Mutations in a minibinder against shikimate kinase

An arginine, set among leucines and within reach of a glutamate, distinguished the site addressed on bacterial shikimate kinase, an enzyme of the pathway to aromatic amino acids. A 64-residue minibinder was mutated against this mixed charged and nonpolar surface. All structures and binding changes came from a computational model that assessed predicted interfaces, and none was measured.

Target sequence: MAEKRNIFLIGPMGAGKSTIGRQLAQMLGMEFIDSDAVIEERAGADIDWIFDLEGETGFRKREERIINELTQNQGVVLSTGGGSVLSKENRNVLSARGIVIYLETTVDKQFERTQRDKKRPLLQTENPRETLEALAKVRNPLYEEIADITLQTDEQSAKLVATHIIELIDNLQ

Starting binder sequence: STPEDRVLFEVIAYLQDRFPGDPEAEKAIAFVESFTEEERKENFLPLLRYLVAMVDKKEAEAAQ

Co-folded model of the target and the binder:
Amino acid sequence: MAEKRNIFLIGPMGAGKSTIGRQLAQMLGMEFIDSDAVIEERAGADIDWIFDLEGETGFRKREERIINELTQNQGVVLSTGGGSVLSKENRNVLSARGIVIYLETTVDKQFERTQRDKKRPLLQTENPRETLEALAKVRNPLYEEIADITLQTDEQSAKLVATHIIELIDNLQ
Amino acid sequence: STPEDRVLFEVIAYLQDRFPGDPEAEKAIAFVESFTEEERKENFLPLLRYLVAMVDKKEAEAAQ
């Protein structure tokens, strides 16, 4: 019997990874997992609290362990945090263990979609738009490096985007 | 850590990963690291722009 491939969603916050990922998993009869949710569940704390207590280094070590574990599954749709690609180990396991879908969005769209969530730490900096631009500059090359499929999510519904992803995956075979 | 430091050190990590051993990149990183956390927060945008300019410079050099 054919082995089900994993599908890994990468991209910035505001790209719709969780919404599109849930829809995709439902349509394919696969399990949906959000790595950030697993990190919070295992830690018993929100990600921001983990950053406050353990710093970025502590958070990234937790993230690396969880992503390594989750990518050893079979037939899952995994949504990853926007900064997960900063880890070379994460890029290696994502690239090796599944089909990597980069959900691309612009900084303008990111900023528009995230303005309402004032609790996000990046929106608390002096110039949030310029912050997002800087992060895109250093993250986008890493997304592009491992992506098997890149897809702009624009104003499309999660169902339509998920349908396109399925078509694109079929074309890879 | 502060949100400012999270951003600044993400850009630093990118420079270290993509341009390891580059003397100019190492000097820029050391300069930013010489500030305290509070000083980096107070000078966030100038420091961010400084690091981003270094990324732009090194990527342009690598593309030649």

The binder met the target through its first and third helices. In the first, E10 paired with that arginine, target R139, and lay against target L86 and L135, close to the like-charged E56. The third ran along the target from T125 to K137. Each candidate was made from the running best, initially the starting design, and compared with it.

Given R6L/D56P, binding to the target was predicted to drop. Binder R6, in the first helix, had formed salt bridges with target D48 and D52 and rested on F51 and P121, while binder D56, in the third, had paired with target K137. The candidate could not be placed reliably. Both charges were gone and proline tends to disrupt helices, but the two effects could not be separated.

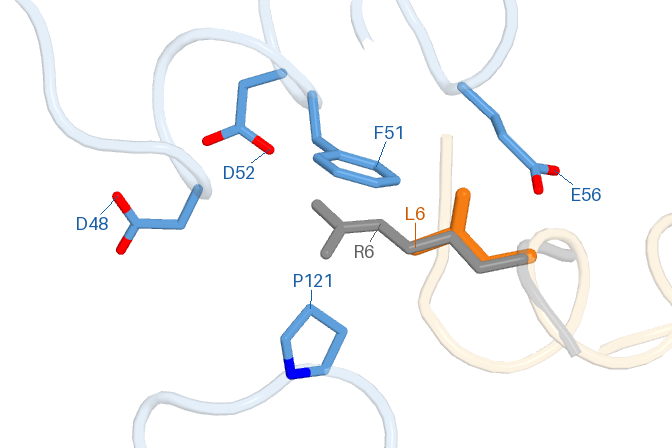
R6L near target D48, F51, D52 and P121, with the old side chain in gray, the new one in orange and target residues in blue. Only one of the repeated predictions is pictured each time, with dashes for its possible hydrogen bonds; the text goes by what most predictions agree on, which may be fewer bonds.

For V11A, the prediction was that binding went sharply down. Binder V11, in the first helix, had packed against target V138, and with alanine no dependable binding arrangement emerged. A lone methyl group was probably too short to maintain this nonpolar contact.

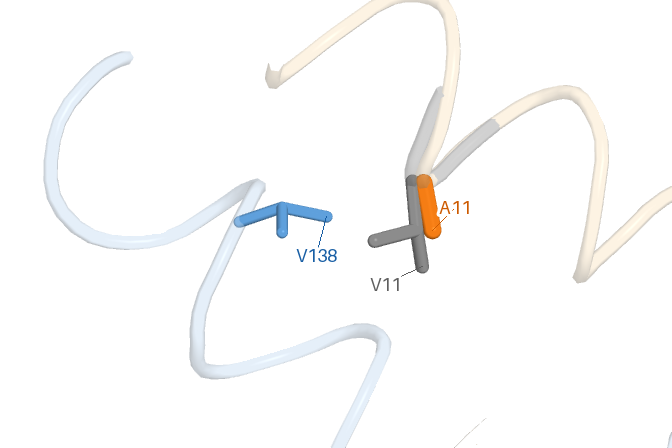
V11A laid onto the earlier design's pose, beside target V138.

P3H left the modelled hold on the target looser. Binder P3, at the start of the first helix, had rested on target P121. Histidine kept that contact and added packing and a hydrogen bond with target Q124, so the contacts did not explain the loss. Proline may have been useful for starting the helix.

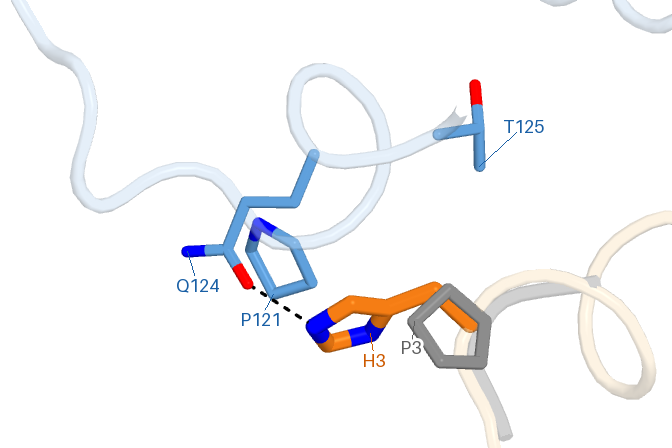
P3H with target P121, Q124 and T125.

With R18Q, predicted binding got better. Binder R18, late in the first helix, had formed a salt bridge with target E145, whereas glutamine only grazed target R91 and L142. Removing a positive charge near R91 may have outweighed the lost pairing. This candidate became the running best.

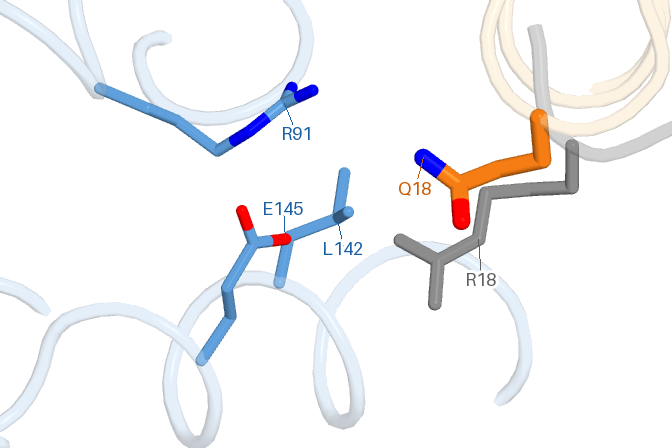
R18Q with target R91, L142 and E145.

D17A was predicted to come out behind the running best. Binder D17 had paired with target R91, and alanine made no lasting contact. Binder Y14, about a turn away, also lost its packing on target L142, suggesting that the salt bridge helped hold this end of the helix in place.

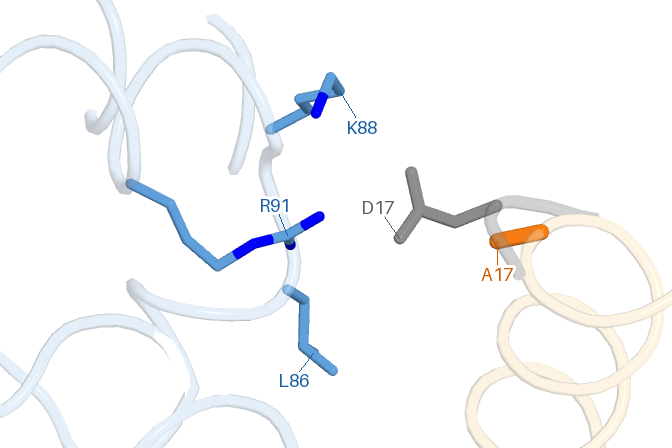
D17A with target L86, K88 and R91.

Q18W produced much weaker computed binding. The glutamine carried forward at binder position 18 had only brushed target R91 and L142, and with tryptophan the model found no convincing complex. Since glutamine had also outperformed arginine, the position appeared to suit a neutral, polar side chain of modest size.

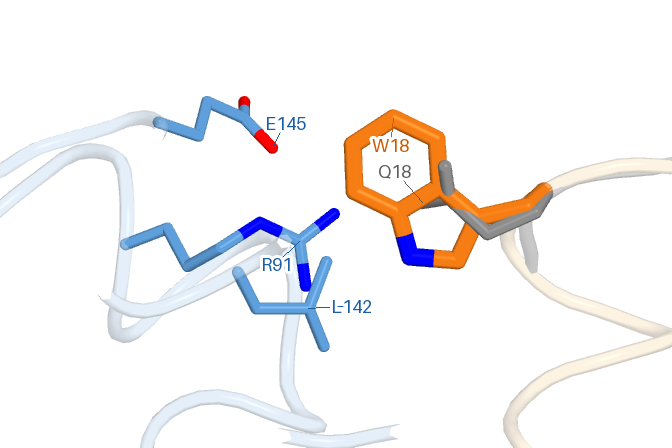
Q18W laid onto the earlier design's pose, near target R91, L142 and E145.

Given D17E, predicted binding fell. Glutamate preserved the salt bridge that binder D17 had made with target R91, and binder V52 gained contact with target A134, so no lost contact accounted for the result. The longer, more flexible side chain may have paid more to hold the same pairing.

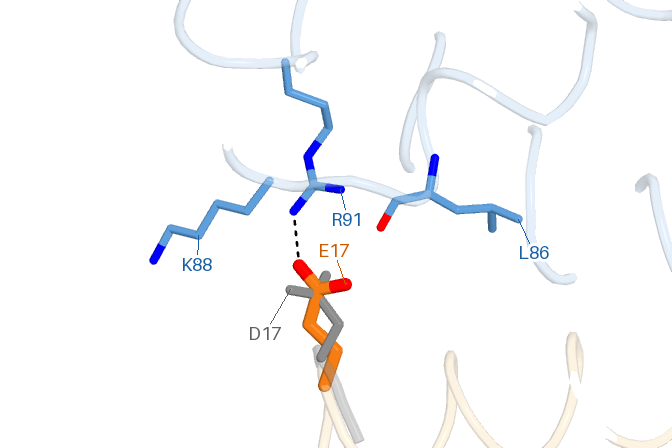
D17E with target L86, K88 and R91.

The computed call for Y14H/D17E was that binding went down. Binder Y14 had covered target V138 and L142, but the smaller, more polar histidine reached only V138, while E17 still paired with target R91. Elsewhere, binder R49 gained packing on target E130, binder E59 paired with target K137, and binder R6 lost its bridge to target D48. Because D17E had already lost ground alone, the histidine's contribution remained uncertain.

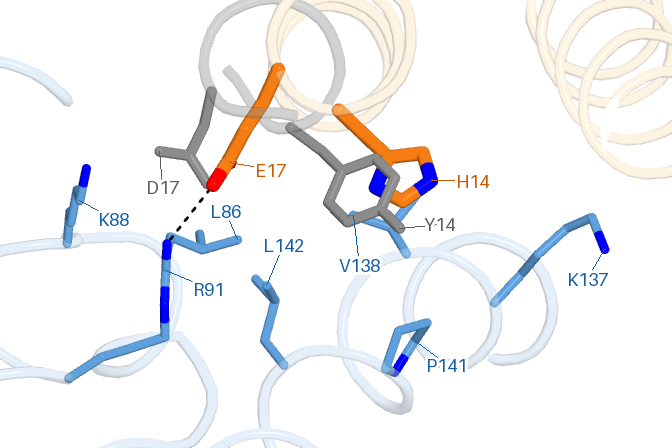
Y14H/D17E with target R91, V138 and L142 among the surrounding residues.

E10L left the predicted hold on the target far looser. In the running best, binder E10 bridged to target R60 and R139 and packed against L86 and L135. The leucine candidate had no reliable placement. Although leucine removed the repulsion from target E56 and might have suited the nonpolar neighbours, it offered nothing to the arginines, which probably mattered more.

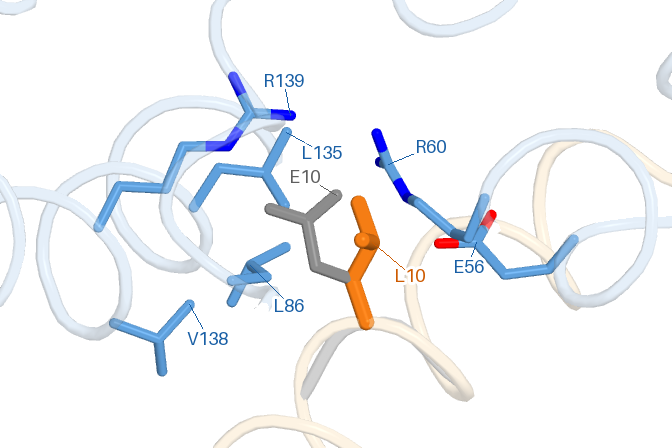
E10L laid onto the earlier design's pose, among target E56, R60, L86, L135 and R139.

When it came to R49I, modelled binding got much worse. Binder R49, in the third helix, had formed a salt bridge with target E130, and the mutant's position on the target was left uncertain. Isoleucine could not replace the charge pairing, and its branched side chain may also have suited the helix less well.

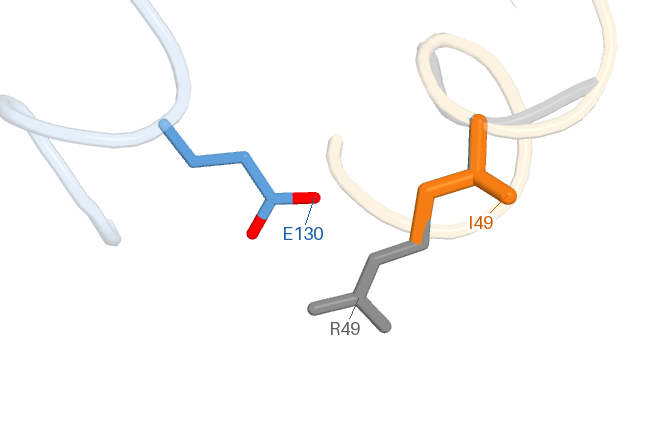
R49I laid onto the earlier design's pose, beside target E130.

V11I was predicted to finish ahead of the running best. Binder V11 by then made only marginal contact with target V138, whereas isoleucine packed against it. Binder V7, L48 and V52 also gained packing on target L135, E130 and A134, respectively. Taken with the alanine result, this suggested that the extra carbon filled a gap and helped seat both helices. V11I joined R18Q in the running best.

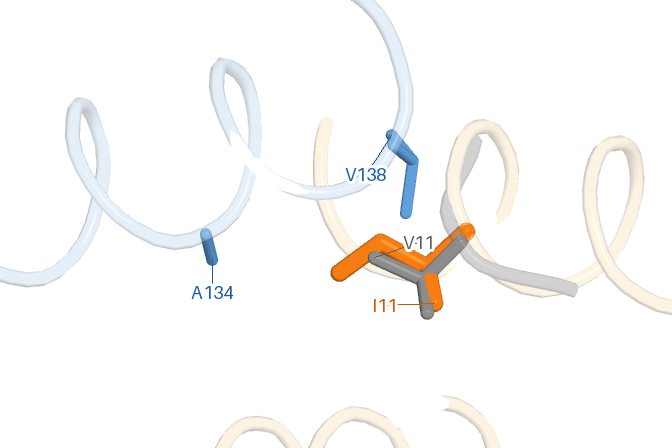
V11I with target A134 and V138.

L45V/V55A produced far weaker predicted binding. Both positions lay in the binder's third helix. L45 had touched target E126 and N127, but valine reached only E126. V55 had packed on target K137 and V138, and alanine held neither. Shortening both side chains thinned the packing at separate points along the helix, although the loss could not be assigned to either alone.

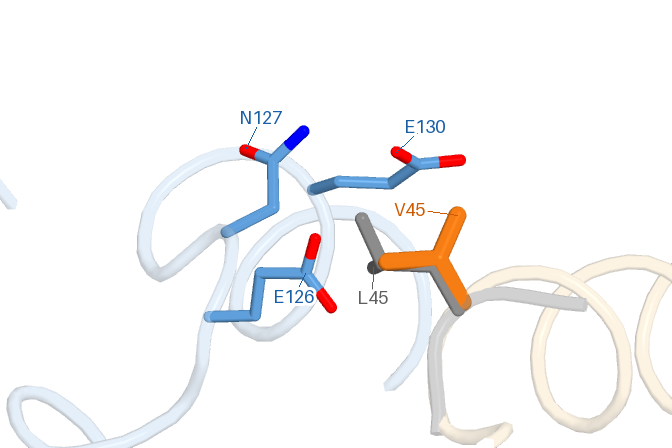
L45V with target E126, N127 and E130.

Given E4P/F44Y, binding was predicted to drop steeply. Binder E4 and F44, in the first and third helices, had both packed against T125 in a target loop. Proline kept only a faint contact there. Tyrosine retained the packing and added a hydrogen bond to target T131, but the pair fared poorly despite it.

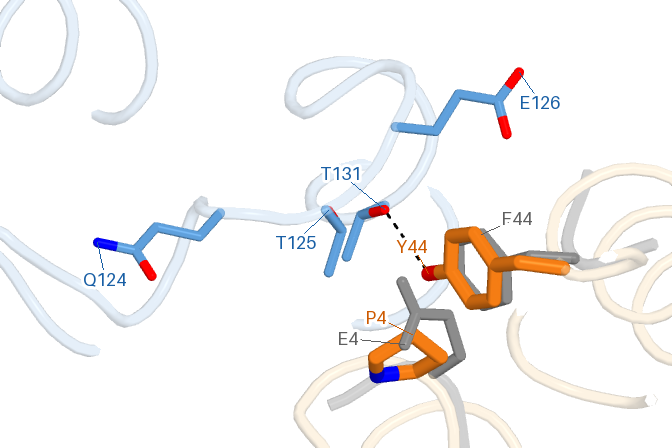
E4P/F44Y with target Q124, T125, E126 and T131.

For E4P alone, the model's call was that binding went down. Proline again gave up most of the contact between binder E4 and target T125, and it may have strained the first turn of the helix. The loss was smaller than for the double mutation, implying that F44Y had added a cost in that background, perhaps by putting a hydroxyl into a tight space.

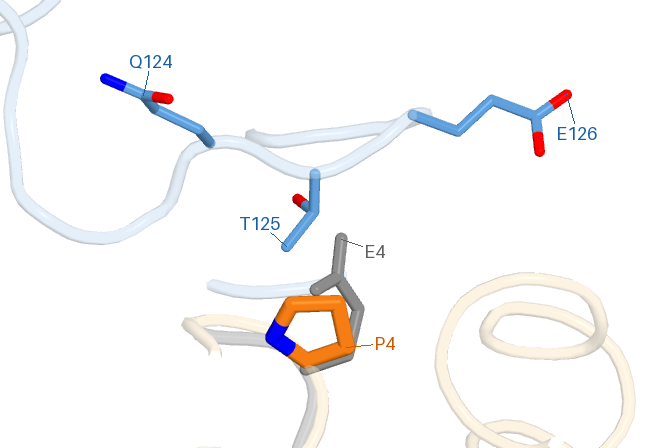
E4P with target Q124, T125 and E126.

F9M left the computed hold on the target much looser. Binder F9, in the first helix, had no persistent target contact, yet the methionine candidate could not be positioned with confidence. The contacts offered no explanation, although the rigid aromatic ring may have supported the binder's own structure.

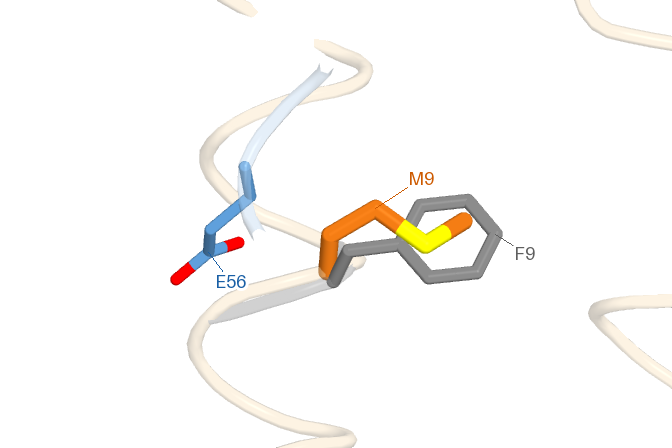
F9M laid onto the earlier design's pose, near target E56.

With K27E/E59D, predicted binding improved. Binder position 27 lay in the second helix and position 59 late in the third, and neither held a steady target contact before or after. The gain may have reflected the more negative net charge or a change within the binder, but neither mutation was isolated. Both were carried into the running best.

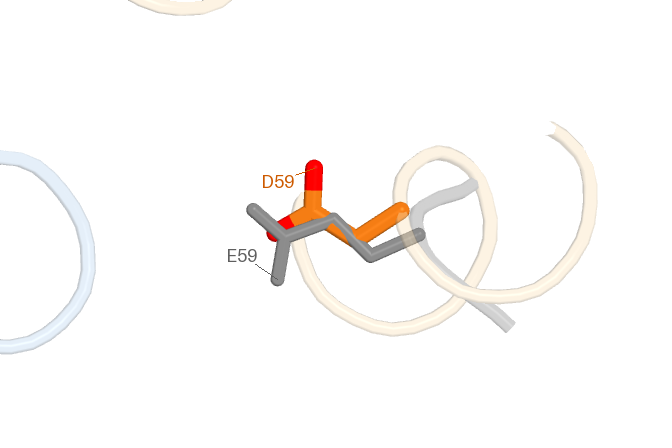
E59D, with no target residue close enough to be drawn.

V52P was expected to fall behind the running best. Binder V52 had packed against target A134 and K137, and proline kept only K137. In the middle of the third helix, proline would also remove a backbone hydrogen bond, so distortion may have compounded the lost packing.

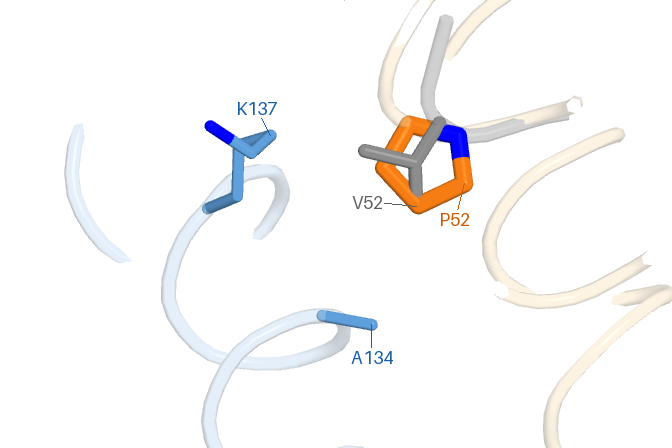
V52P with target A134 and K137.

R6D produced much weaker modelled binding. Binder R6 had paired with target D48 and lain against F51 and P121, and the aspartate candidate gave no trustworthy complex. A short acidic side chain would face a like charge and supply little packing. The earlier loss with R6L/D56P was consistent with a preference for arginine here.

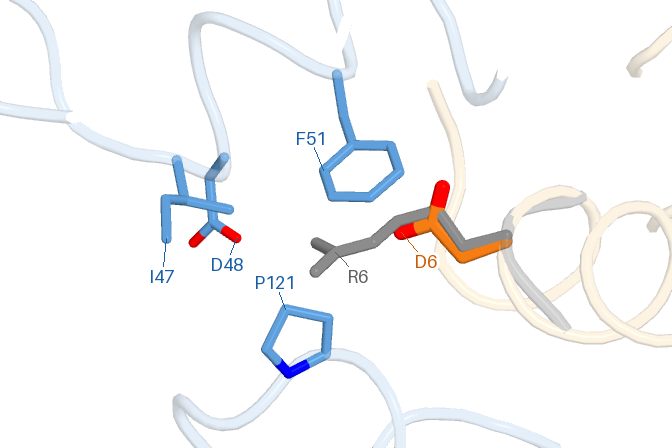
R6D laid onto the earlier design's pose, near target I47, D48, F51 and P121.

Given E10A/L45F, predicted binding dropped sharply. Alanine at binder position 10 lost the salt bridges to target R60 and R139 and only skimmed E56, L86, L135 and R139. Phenylalanine at binder position 45 kept target N127 but exchanged E126 for E130. The earlier E10L result made the missing carboxylate a plausible cause, though neither mutation was tested alone.

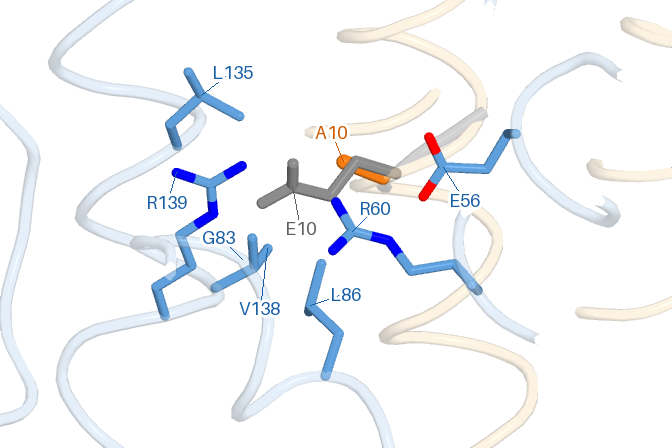
E10A among target E56, R60, L86, L135 and R139.

The best design overall carried V11I/R18Q/K27E/E59D. It was predicted to bind far better than the starting design, and its interface was modelled with confidence. In that complex, binder F9 packed on target E56, and the backbone of binder S1 formed hydrogen bonds with target F51 and D52.

Final binder sequence: STPEDRVLFEIIAYLQDQFPGDPEAEEAIAFVESFTEEERKENFLPLLRYLVAMVDKKDAEAAQ

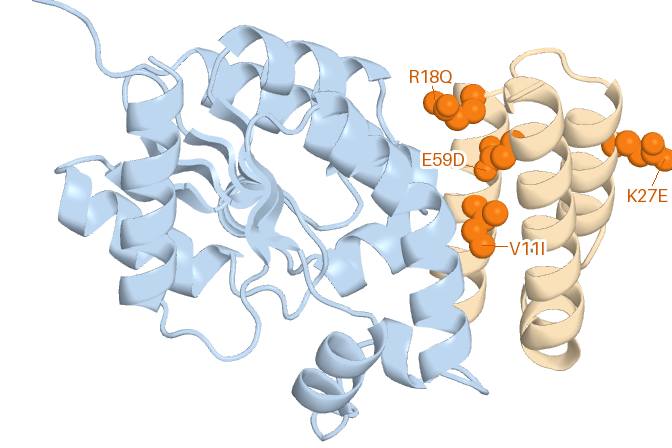
The whole final complex, with the target in pale blue, the binder in pale orange and side chains that differ from the start as orange spheres.

Overall, the predictions favored a binder that matched the target's charges around a nonpolar strip. They favored glutamate at binder position 10 for target R60 and R139, aspartate over glutamate or alanine at 17 for target R91, and arginines at 6 and 49 for target D48 and E130. At binder position 11, isoleucine served target V138 better than valine, and valine far better than alanine. The best design also kept Y14 over target V138 and L142, and F44, L45, L48, V52 and V55 along the target stretch from T125 to V138, with binder D56 paired to target K137, although most of these were not tested singly.

At the margins, the predictions favored keeping binder P3, E4 and F9, placing a neutral glutamine at 18, and taking K27E/E59D together. They disfavored removing or reversing the charges at 6, 10, 17 and 49, shortening nonpolar contact residues, placing tryptophan at 18 and introducing proline at 4 or 52. An added hydrogen bond was not sufficient for a predicted gain, since the candidates that made one to target Q124 or T131 both fell behind.